# Minibinder variants against an archaeal PsbP domain protein

The target was the PsbP C-terminal domain-containing protein from Candidatus Bathyarchaeota archaeon.

Target sequence: MYSLFSIYNFKLNYPVNWRVKLSENASLLDGNVVFFDPEGKASICVTWGELEKAKEKYSSAKDHAQGSLSKMVNEKTTYKTIKVIAQDSIQVNNHKAYLNHIELSILKFGLIPLFPKSVLHSLISIFIHCEESQRFFVIIGDSHPNDYKDLEEKLHYALKSFNCHLPIETIEVLK

Starting binder: MKMTEEEIERELEELERQYLHFGISYFSDDEELRREYRRLMEEYKRAGGKGAEEHLRKLEEFLEKAERRHR

Predicted complex (target, then binder):
Amino acid sequence: MYSLFSIYNFKLNYPVNWRVKLSENASLLDGNVVFFDPEGKASICVTWGELEKAKEKYSSAKDHAQGSLSKMVNEKTTYKTIKVIAQDSIQVNNHKAYLNHIELSILKFGLIPLFPKSVLHSLISIFIHCEESQRFFVIIGDSHPNDYKDLEEKLHYALKSFNCHLPIETIEVLK
Amino acid sequence: MKMTEEEIERELEELERQYLHFGISYFSDDEELRREYRRLMEEYKRAGGKGAEEHLRKLEEFLEKAERRHR
């Protein structure tokens, strides 16, 4: 069962009963929304921003995805044991997109501070540069690797429903 | 209103996940995230939870790294 997020001229289906956390200053041009599994096992995140800002560093969604991975690899005190599972060009509703699938561990605060724990993440990140709305989007599925199959199914459904801009006719309705 | 330790722990886990997502995406303004870390540091002190000082130290280190002007 899925609910629809349809704000700021983009849409995405997300699992029912997942908590929605929208960034404080979200707007049409930039923002962030995270959908949290109530048990804390997974999340799906959408970050959007002005395409021009992404173009300052990255000429394409592929360059953006490759730059993101390179930055994570170079932050060794933060991201540990990075394993690249896949990097692929894909299509998301008539938009070229680029996918990074990685596994990594992050040292996390624990209830017993003297014995910090490595927390393992399976991250699938989809980078989209949308010329129509002049925005970039990064859609991230995040879970423990043991929960990845369940997350992947939910993320796949979300991506099938994703649209990074609404038709002009819809703009009149939103007035 | 005083947050419970369970509420603080949940929000900390959510913020750590958000920070990870921020590092992956081109999200240029992390001021909201830094503000939330500072707020949770104060709530955690107020709750007096076991290991609070070490958690606050690690959050402070994390915040300083995020604000590093090394670029």
């Amino acid at each position: 069962m899925y609910s629809l997020f349809s704000i700021y001229n983009f849409k995405l289906n997300y699992p029912v009963n997942w908590r929605v956390k929208l960034s404080e200053n979200a707007s049409l041009l930039d923002g962030n929304v995270v959908f949290f599994d109530p048990e804390g096992k997974a999340s799906i995140c959408v970050t959007w921003g002005e395409l021009e800002k992404a173009k300052e560093k990255y000429s394409s969604a592929k360059d953006h995805a490759q730059g993101s991975l390179s930055k994570m690899v170079n932050e060794k005190t933060t991201y540990k044991t990075i394993k690249v599972i896949a990097q692929d060009s894909i299509q998301v509703n008539n938009h070229k997109a680029y996918l990074n699938h990685i596994e990594l561990s992050i040292l996390k605060f624990g209830l017993i501070p003297l014995f910090p724990k490595s927390v393992l993440h399976s991250l699938i990140s989809i980078f989209i540069h949308c010329e129509e709305s002049q925005r970039f989007f990064v859609i991230i599925g995040d879970s423990h690797p043991n929960d990845y199959k369940d997350l992947e199914e939910k993320l796949h459904y979300a991506l099938k429903s994703f649209n990074c801009h609404l038709p002009i006719e819809t703009i009149e309705v939103l007035k | 209103m005083k947050m419970t330790e369970e509420e603080i722990e949940r929000e900390l886990e959510e913020l750590e996940r958000q920070y990870l997502h921020f590092g992956i995406s081109y999200f240029s303004d992390d001021e909201e995230l830094r503000r939330e870390y500072r707020r949770l540091m104060e709530e955690y002190k107020r709750a007096g939870g076991k290991g609070a000082e070490e958690h606050l130290r690690k959050l402070e280190e994390f915040l300083e790294k995020a604000e590093r002007r090394h670029r």

All structures and binding effects described here were computed, and none was measured.

## 1. K58R

K58R, in binder helix 3, left predicted binding about the same. The starting design had no reliable placement on the target, whereas in this variant R58 lay against target P113 and hydrogen-bonded to its backbone. Arginine offers more hydrogen-bond donors than lysine, but the contact brought no clear benefit, and the starting design remained the parent sequence.

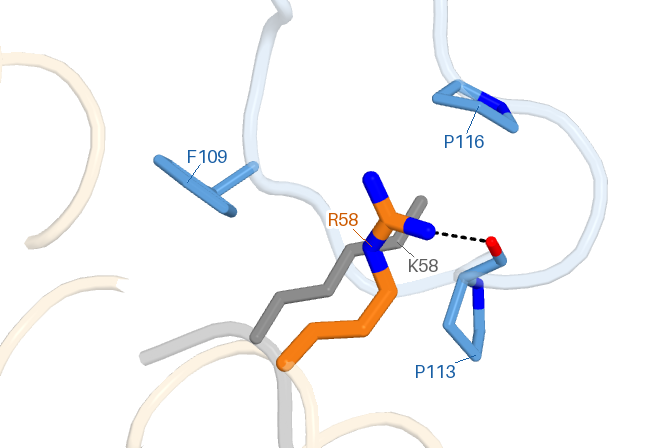
K58R beside target F109, P113 and P116, with the old side chain in gray, the new one in orange and target residues in blue. Here and below, any dashes link polar atoms that lie close in one sampled model; the text follows the consensus of the predictions, so the two can differ.

## 2. E13Q and L20P

The helix 1 changes E13Q and L20P made predicted binding weaker and were dropped. Neither this variant nor the parent sequence could be placed reliably, so contacts offered no explanation. Proline lacks the backbone NH that a helix needs and may have distorted helix 1, although its effect was not separated from the lost charge at position 13.

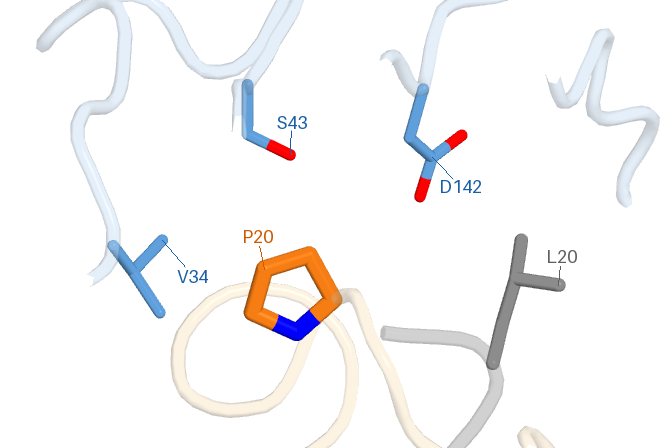
L20P near target V34, S43 and D142, with the old binder overlaid on the new pose.

## 3. E32I

With E32I in helix 2, the variant was about level with the parent sequence by the score. The binding mode was uncertain both before and after this exchange of an acid for a branched hydrophobic side chain, and the change was not kept.

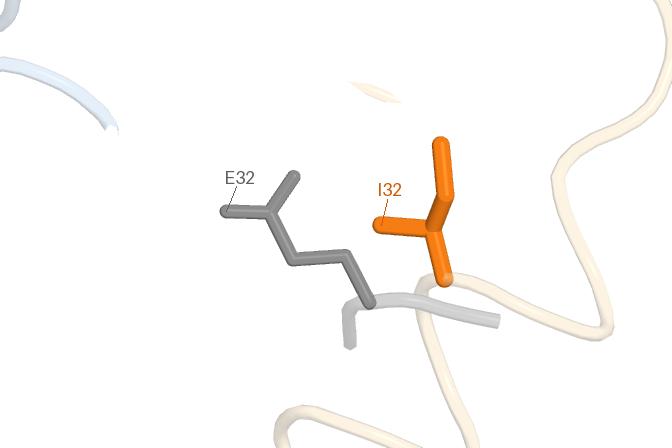
E32I, with the old binder overlaid on the new pose and no target residue close enough to draw.

## 4. H21F and G23M

Predicted binding became far stronger with H21F and G23M, both in helix 1. The binder now had a defined pose. F21 rested on target strand residues V34, C45, I140 and D142, while M23 lay against target K71 and made a backbone hydrogen bond to it.

Phenylalanine probably suited this largely nonpolar patch better than the more polar histidine. Replacing flexible glycine with methionine may also have steadied the helix while adding packing surface. Neither change was tested alone, so the credit could not be divided. Both entered the parent sequence.

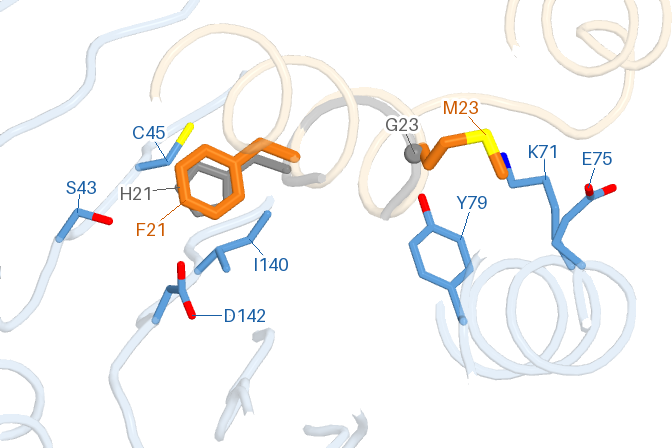
H21F and G23M among target residues including C45, K71, I140 and D142.

## 5. R69L

The helix 3 change R69L was far inferior by the score and was discarded. R69 had made no persistent target contact. L69 reached target K71 in a shifted pose, where binder Q18 met target K21 and F36 and binder L20 met target H121. However, binder I8 left target L111, binder R34 stopped packing against target E75, and binder Y26 lost its backbone hydrogen bond to K71. The new contacts apparently did not make up for the old ones.

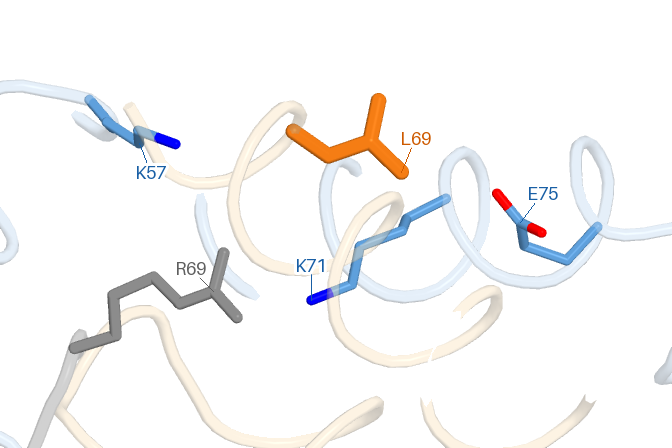
R69L near target K57, K71 and E75, with the old binder superimposed on the new pose.

## 6. L40A and R69L

Combining L40A in helix 2 with R69L gave weaker predicted binding, and neither was retained. Both positions lacked stable target contacts before and after. Elsewhere, binder E13 and D29 gained salt bridges to target K108 and K57, respectively, while packing was lost between binder F21 and target V34 and between binder R34 and target E75. The effect was presumably indirect, perhaps arising from how the binder's helices fitted together.

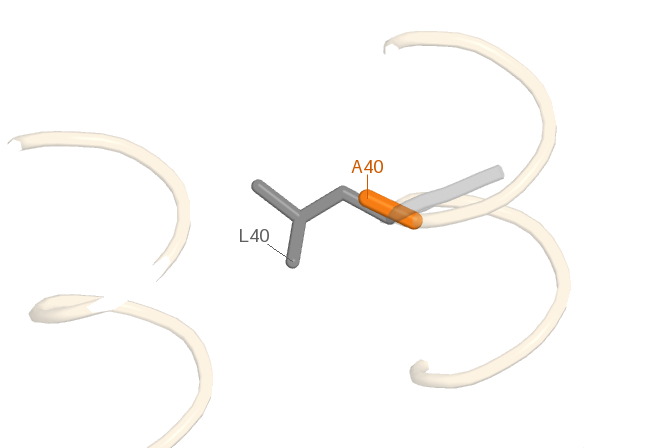
L40A, with no target residue near enough to show.

## 7. F62R

F62R, in helix 3, led to much weaker predicted binding and was rejected. Neither side chain engaged the target consistently. Binder E13 gained a salt bridge to target K108, but binder R17 lost its bridge to target D142. F62 may have supported the binder's own hydrophobic core, a role that charged arginine would fill poorly.

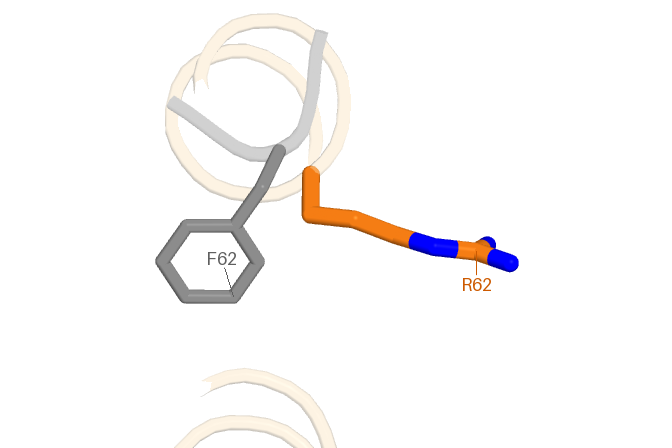
F62R, with no target residue within drawing range.

## 8. H55R

The variant carrying H55R in helix 3 was far inferior by the score and was set aside. Unlike H55, which had no lasting target contact, R55 lay against target F109. The pose moved, however, and binder R34 and R38 lost their salt bridges to target E75, along with the R34 packing there. That charge pairing was plausibly worth more than the added contact.

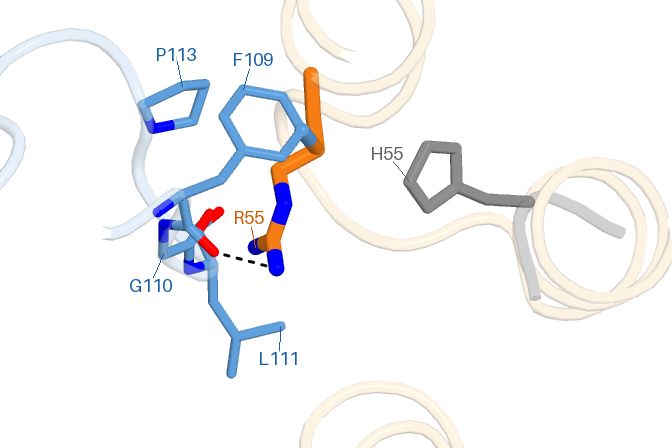
H55R near target F109, G110, L111 and P113, with the old binder overlaid on the new pose.

## 9. K58R

K58R, now on the background of F21 and M23, made no appreciable difference to predicted binding. Neither lysine nor arginine held a target contact here, consistent with a charge-preserving exchange outside the interface. The parent sequence kept K58.

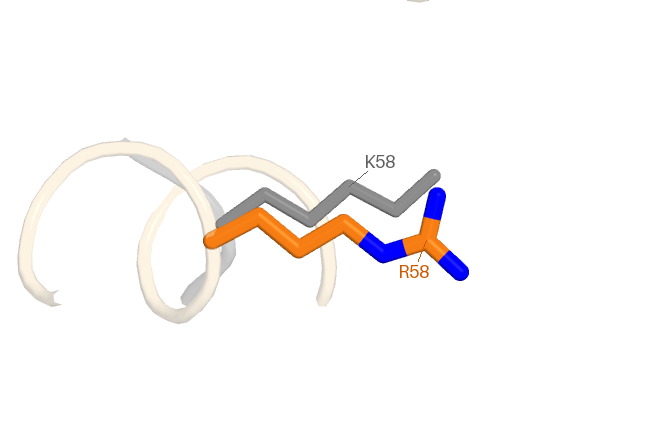
K58R, with no target residue close enough to appear.

## 10. Y26G and K65R

Predicted binding was weaker with Y26G, in the loop after helix 1, and K65R, in helix 3. Y26 had packed against target T47 and made a backbone hydrogen bond to target K71, whereas G26 only grazed target K57 and K71. Position 65 had no stable contact in either form.

The binder shifted, gaining contacts with target G40, K21 and H121 but losing others, including the hydrogen bond from binder S25 to target T47. Removing the ring and loosening the loop seemed the likelier cause, though K65R was not excluded. Both changes were dropped.

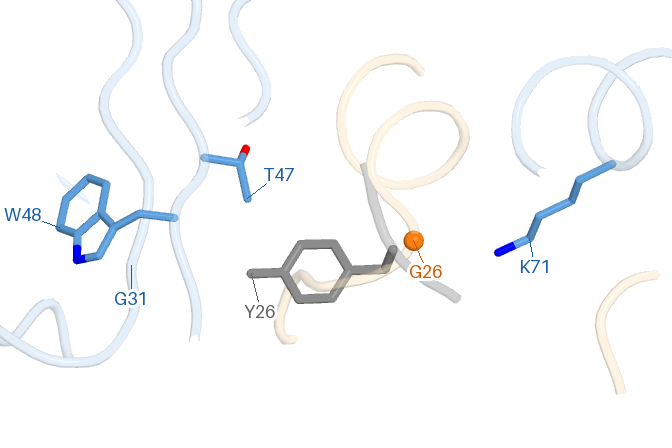
Y26G beside target G31, T47, W48 and K71.

## 11. Q18E

Q18E, in helix 1, was superior by the score. Q18 had only brushed target K21, but E18 packed against it and formed a salt bridge. Glutamate is nearly the same size as glutamine, so it probably supplied a complementary charge without demanding more room. Binder F27 also gained a backbone hydrogen bond to target K57, and binder E67 a hydrogen bond to target N32. Q18E joined H21F and G23M in the parent sequence.

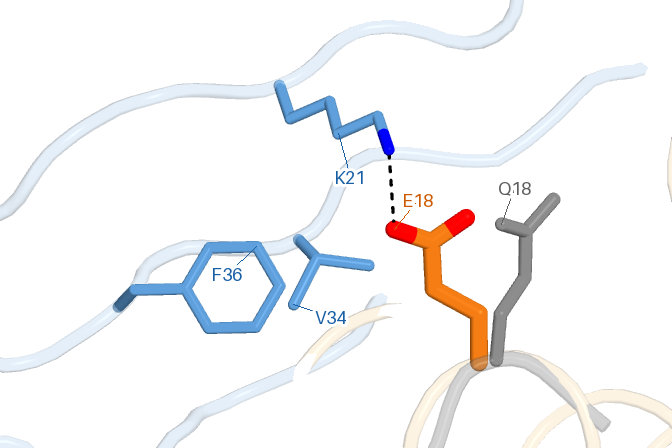
Q18E beside target K21, V34 and F36.

## 12. E5M and K58R

Together, E5M in helix 1 and K58R in helix 3 made predicted binding far weaker, and they were not adopted. E5 had rested on target L111, a contact M5 did not maintain, while R58 now reached target F109. In the altered pose, binder L20 moved from target I106 to H121, and binder F27 lost its hydrogen bond to target K57. K58R alone had been neutral on earlier parent sequences, which suggested that E5M or the combination was responsible.

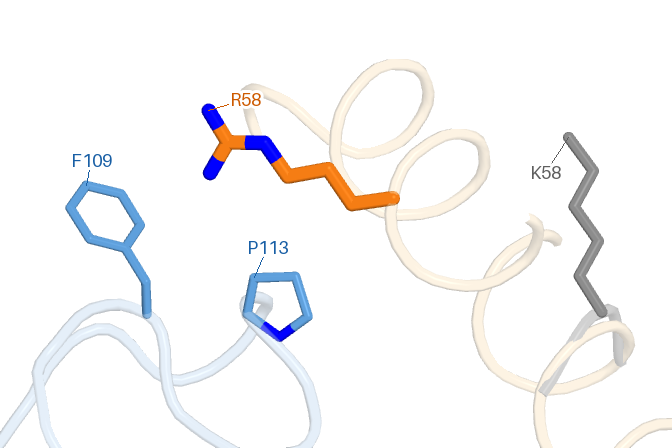
K58R near target F109 and P113, with the old binder superimposed on the new pose.

## 13. E14M and F27W

E14M in helix 1 and F27W in the following loop produced a variant far inferior by the score. M14 still touched target F36 and packed against target R19, but could not reproduce the salt bridge from E14 to R19. F27 had nestled among target K53, A54, K57, Y58 and F136. Of these, W27 kept only F136, and it also met target T47.

The pose shifted, and although binder E11 took over the pairing with R19, binder M23 lost its hydrogen bond to target K71. The lost charge, the bulkier ring or both may have been at fault. Neither change was kept.

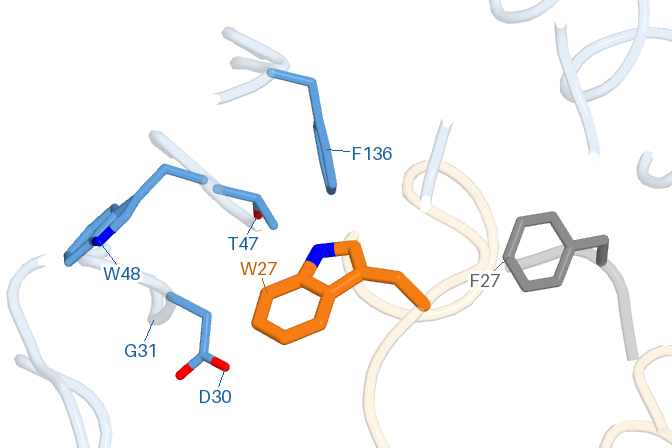
F27W near target T47, W48 and F136, with the old binder overlaid on the new pose.

## 14. R17Q and E18M

Much weaker predicted binding followed the helix 1 changes R17Q and E18M, so the parent sequence stood. R17 had formed a salt bridge with target D142 and a hydrogen bond to the backbone of target G40. Q17 hydrogen-bonded to target S43 and D142, without the charge pairing. M18 gave up the salt bridge to target K21 and only skimmed target N32 and V34. The binder also moved, with its E5 and I8 leaving target L111. The result fitted a preference for complementary charges here, though the changes were not separated.

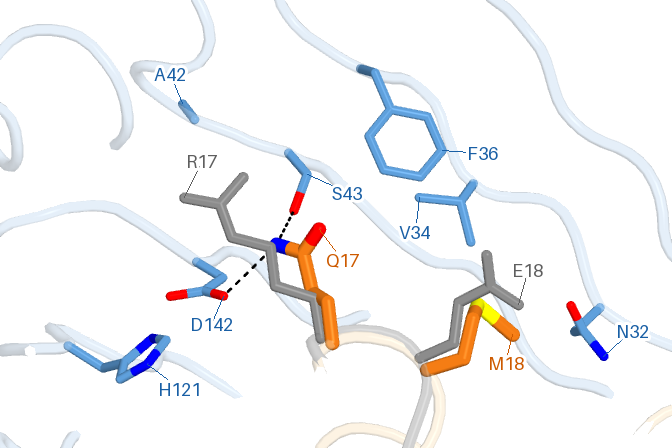
R17Q and E18M among target residues including N32, V34, S43 and D142.

## 15. F27E and S28Y

The loop changes F27E and S28Y were far inferior by the score and were discarded. E27 formed salt bridges with target K57 and K71 in place of the broad packing of F27. S28 had lightly touched those lysines, and Y28 found no lasting partner. The pose changed, and binder R34 and R38 parted from target E75. Alongside variant 13, this suggested that the site preferred phenylalanine, whose ring could use the nonpolar stems of the lysines as well as the nearby aromatics.

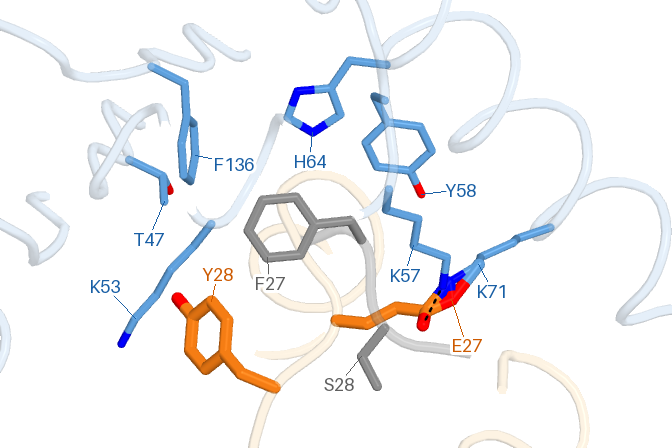
F27E and S28Y among target residues including K53, K57, Y58, K71 and F136.

## 16. M41A

M41A, in helix 2, made predicted binding weaker and was not carried forward. M41 had lain against target F109, which alanine was probably too short to reach. Binder Y44 moved its packing from target P113 to G110, binder I8 left target L111, and binder R34 lost its salt bridge to target E75. New contacts with target K71 and N25 apparently did not compensate.

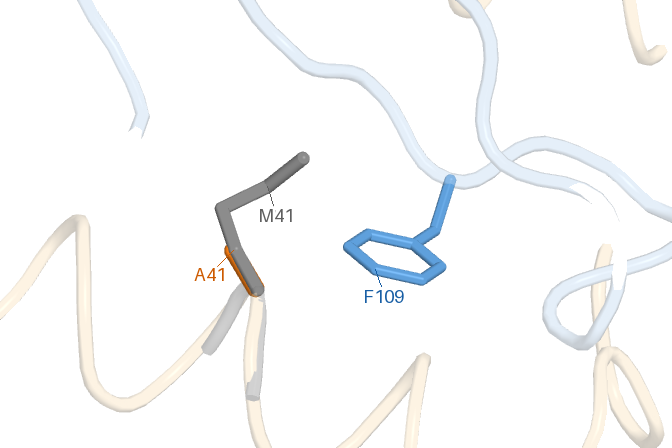
M41A beside target F109.

## The final design and what the target favored

The best design carried H21F, G23M and Q18E. Its predicted binding was far stronger than that of the start, and its interface was modelled with confidence.

Final binder: MKMTEEEIERELEELEREYLFFMISYFSDDEELRREYRRLMEEYKRAGGKGAEEHLRKLEEFLEKAERRHR

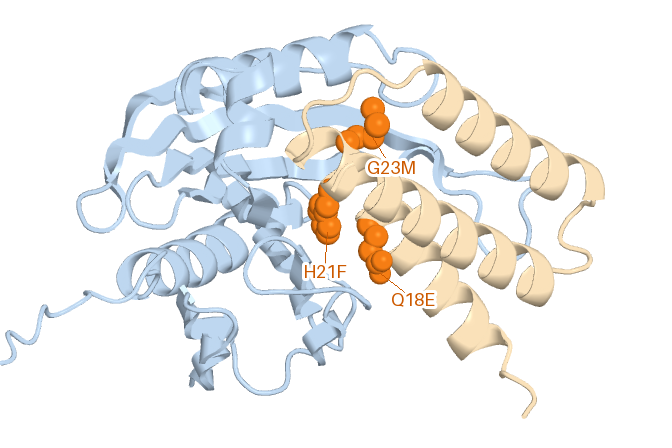
The whole final complex, with the target in pale blue, the binder in pale orange and side chains that differ from the start as orange spheres.

The predictions favored a hydrophobic center on binder helix 1 and the following loop. Binder F21 covered the target strands around V34, C45 and I140, binder L20 and I24 met target M72 and L123, and binder M23 lay on target K71. Binder S25 supplied a hydrogen bond to target T47, with aromatic Y26 beside it and F27 against target Y58 and F136. On helix 2, a long nonpolar side chain at position 41 was preferred for reaching target F109.

Around this center, the predictions favored matched charges: acidic binder residues at 13, 14 and 18 for target K108, R19 and K21, respectively, arginine at 17 for target D142, and arginines at 34 and 38 for target E75.

They disfavored variants that neutralized positions 14, 17 or 18, replaced the loop aromatics or put proline in helix 1, although each of those changes came paired with another. H55R, F62R and R69L showed that binder positions without target contacts could still be costly to alter. New contacts were generally a poor trade when they came with a shift away from the established pose.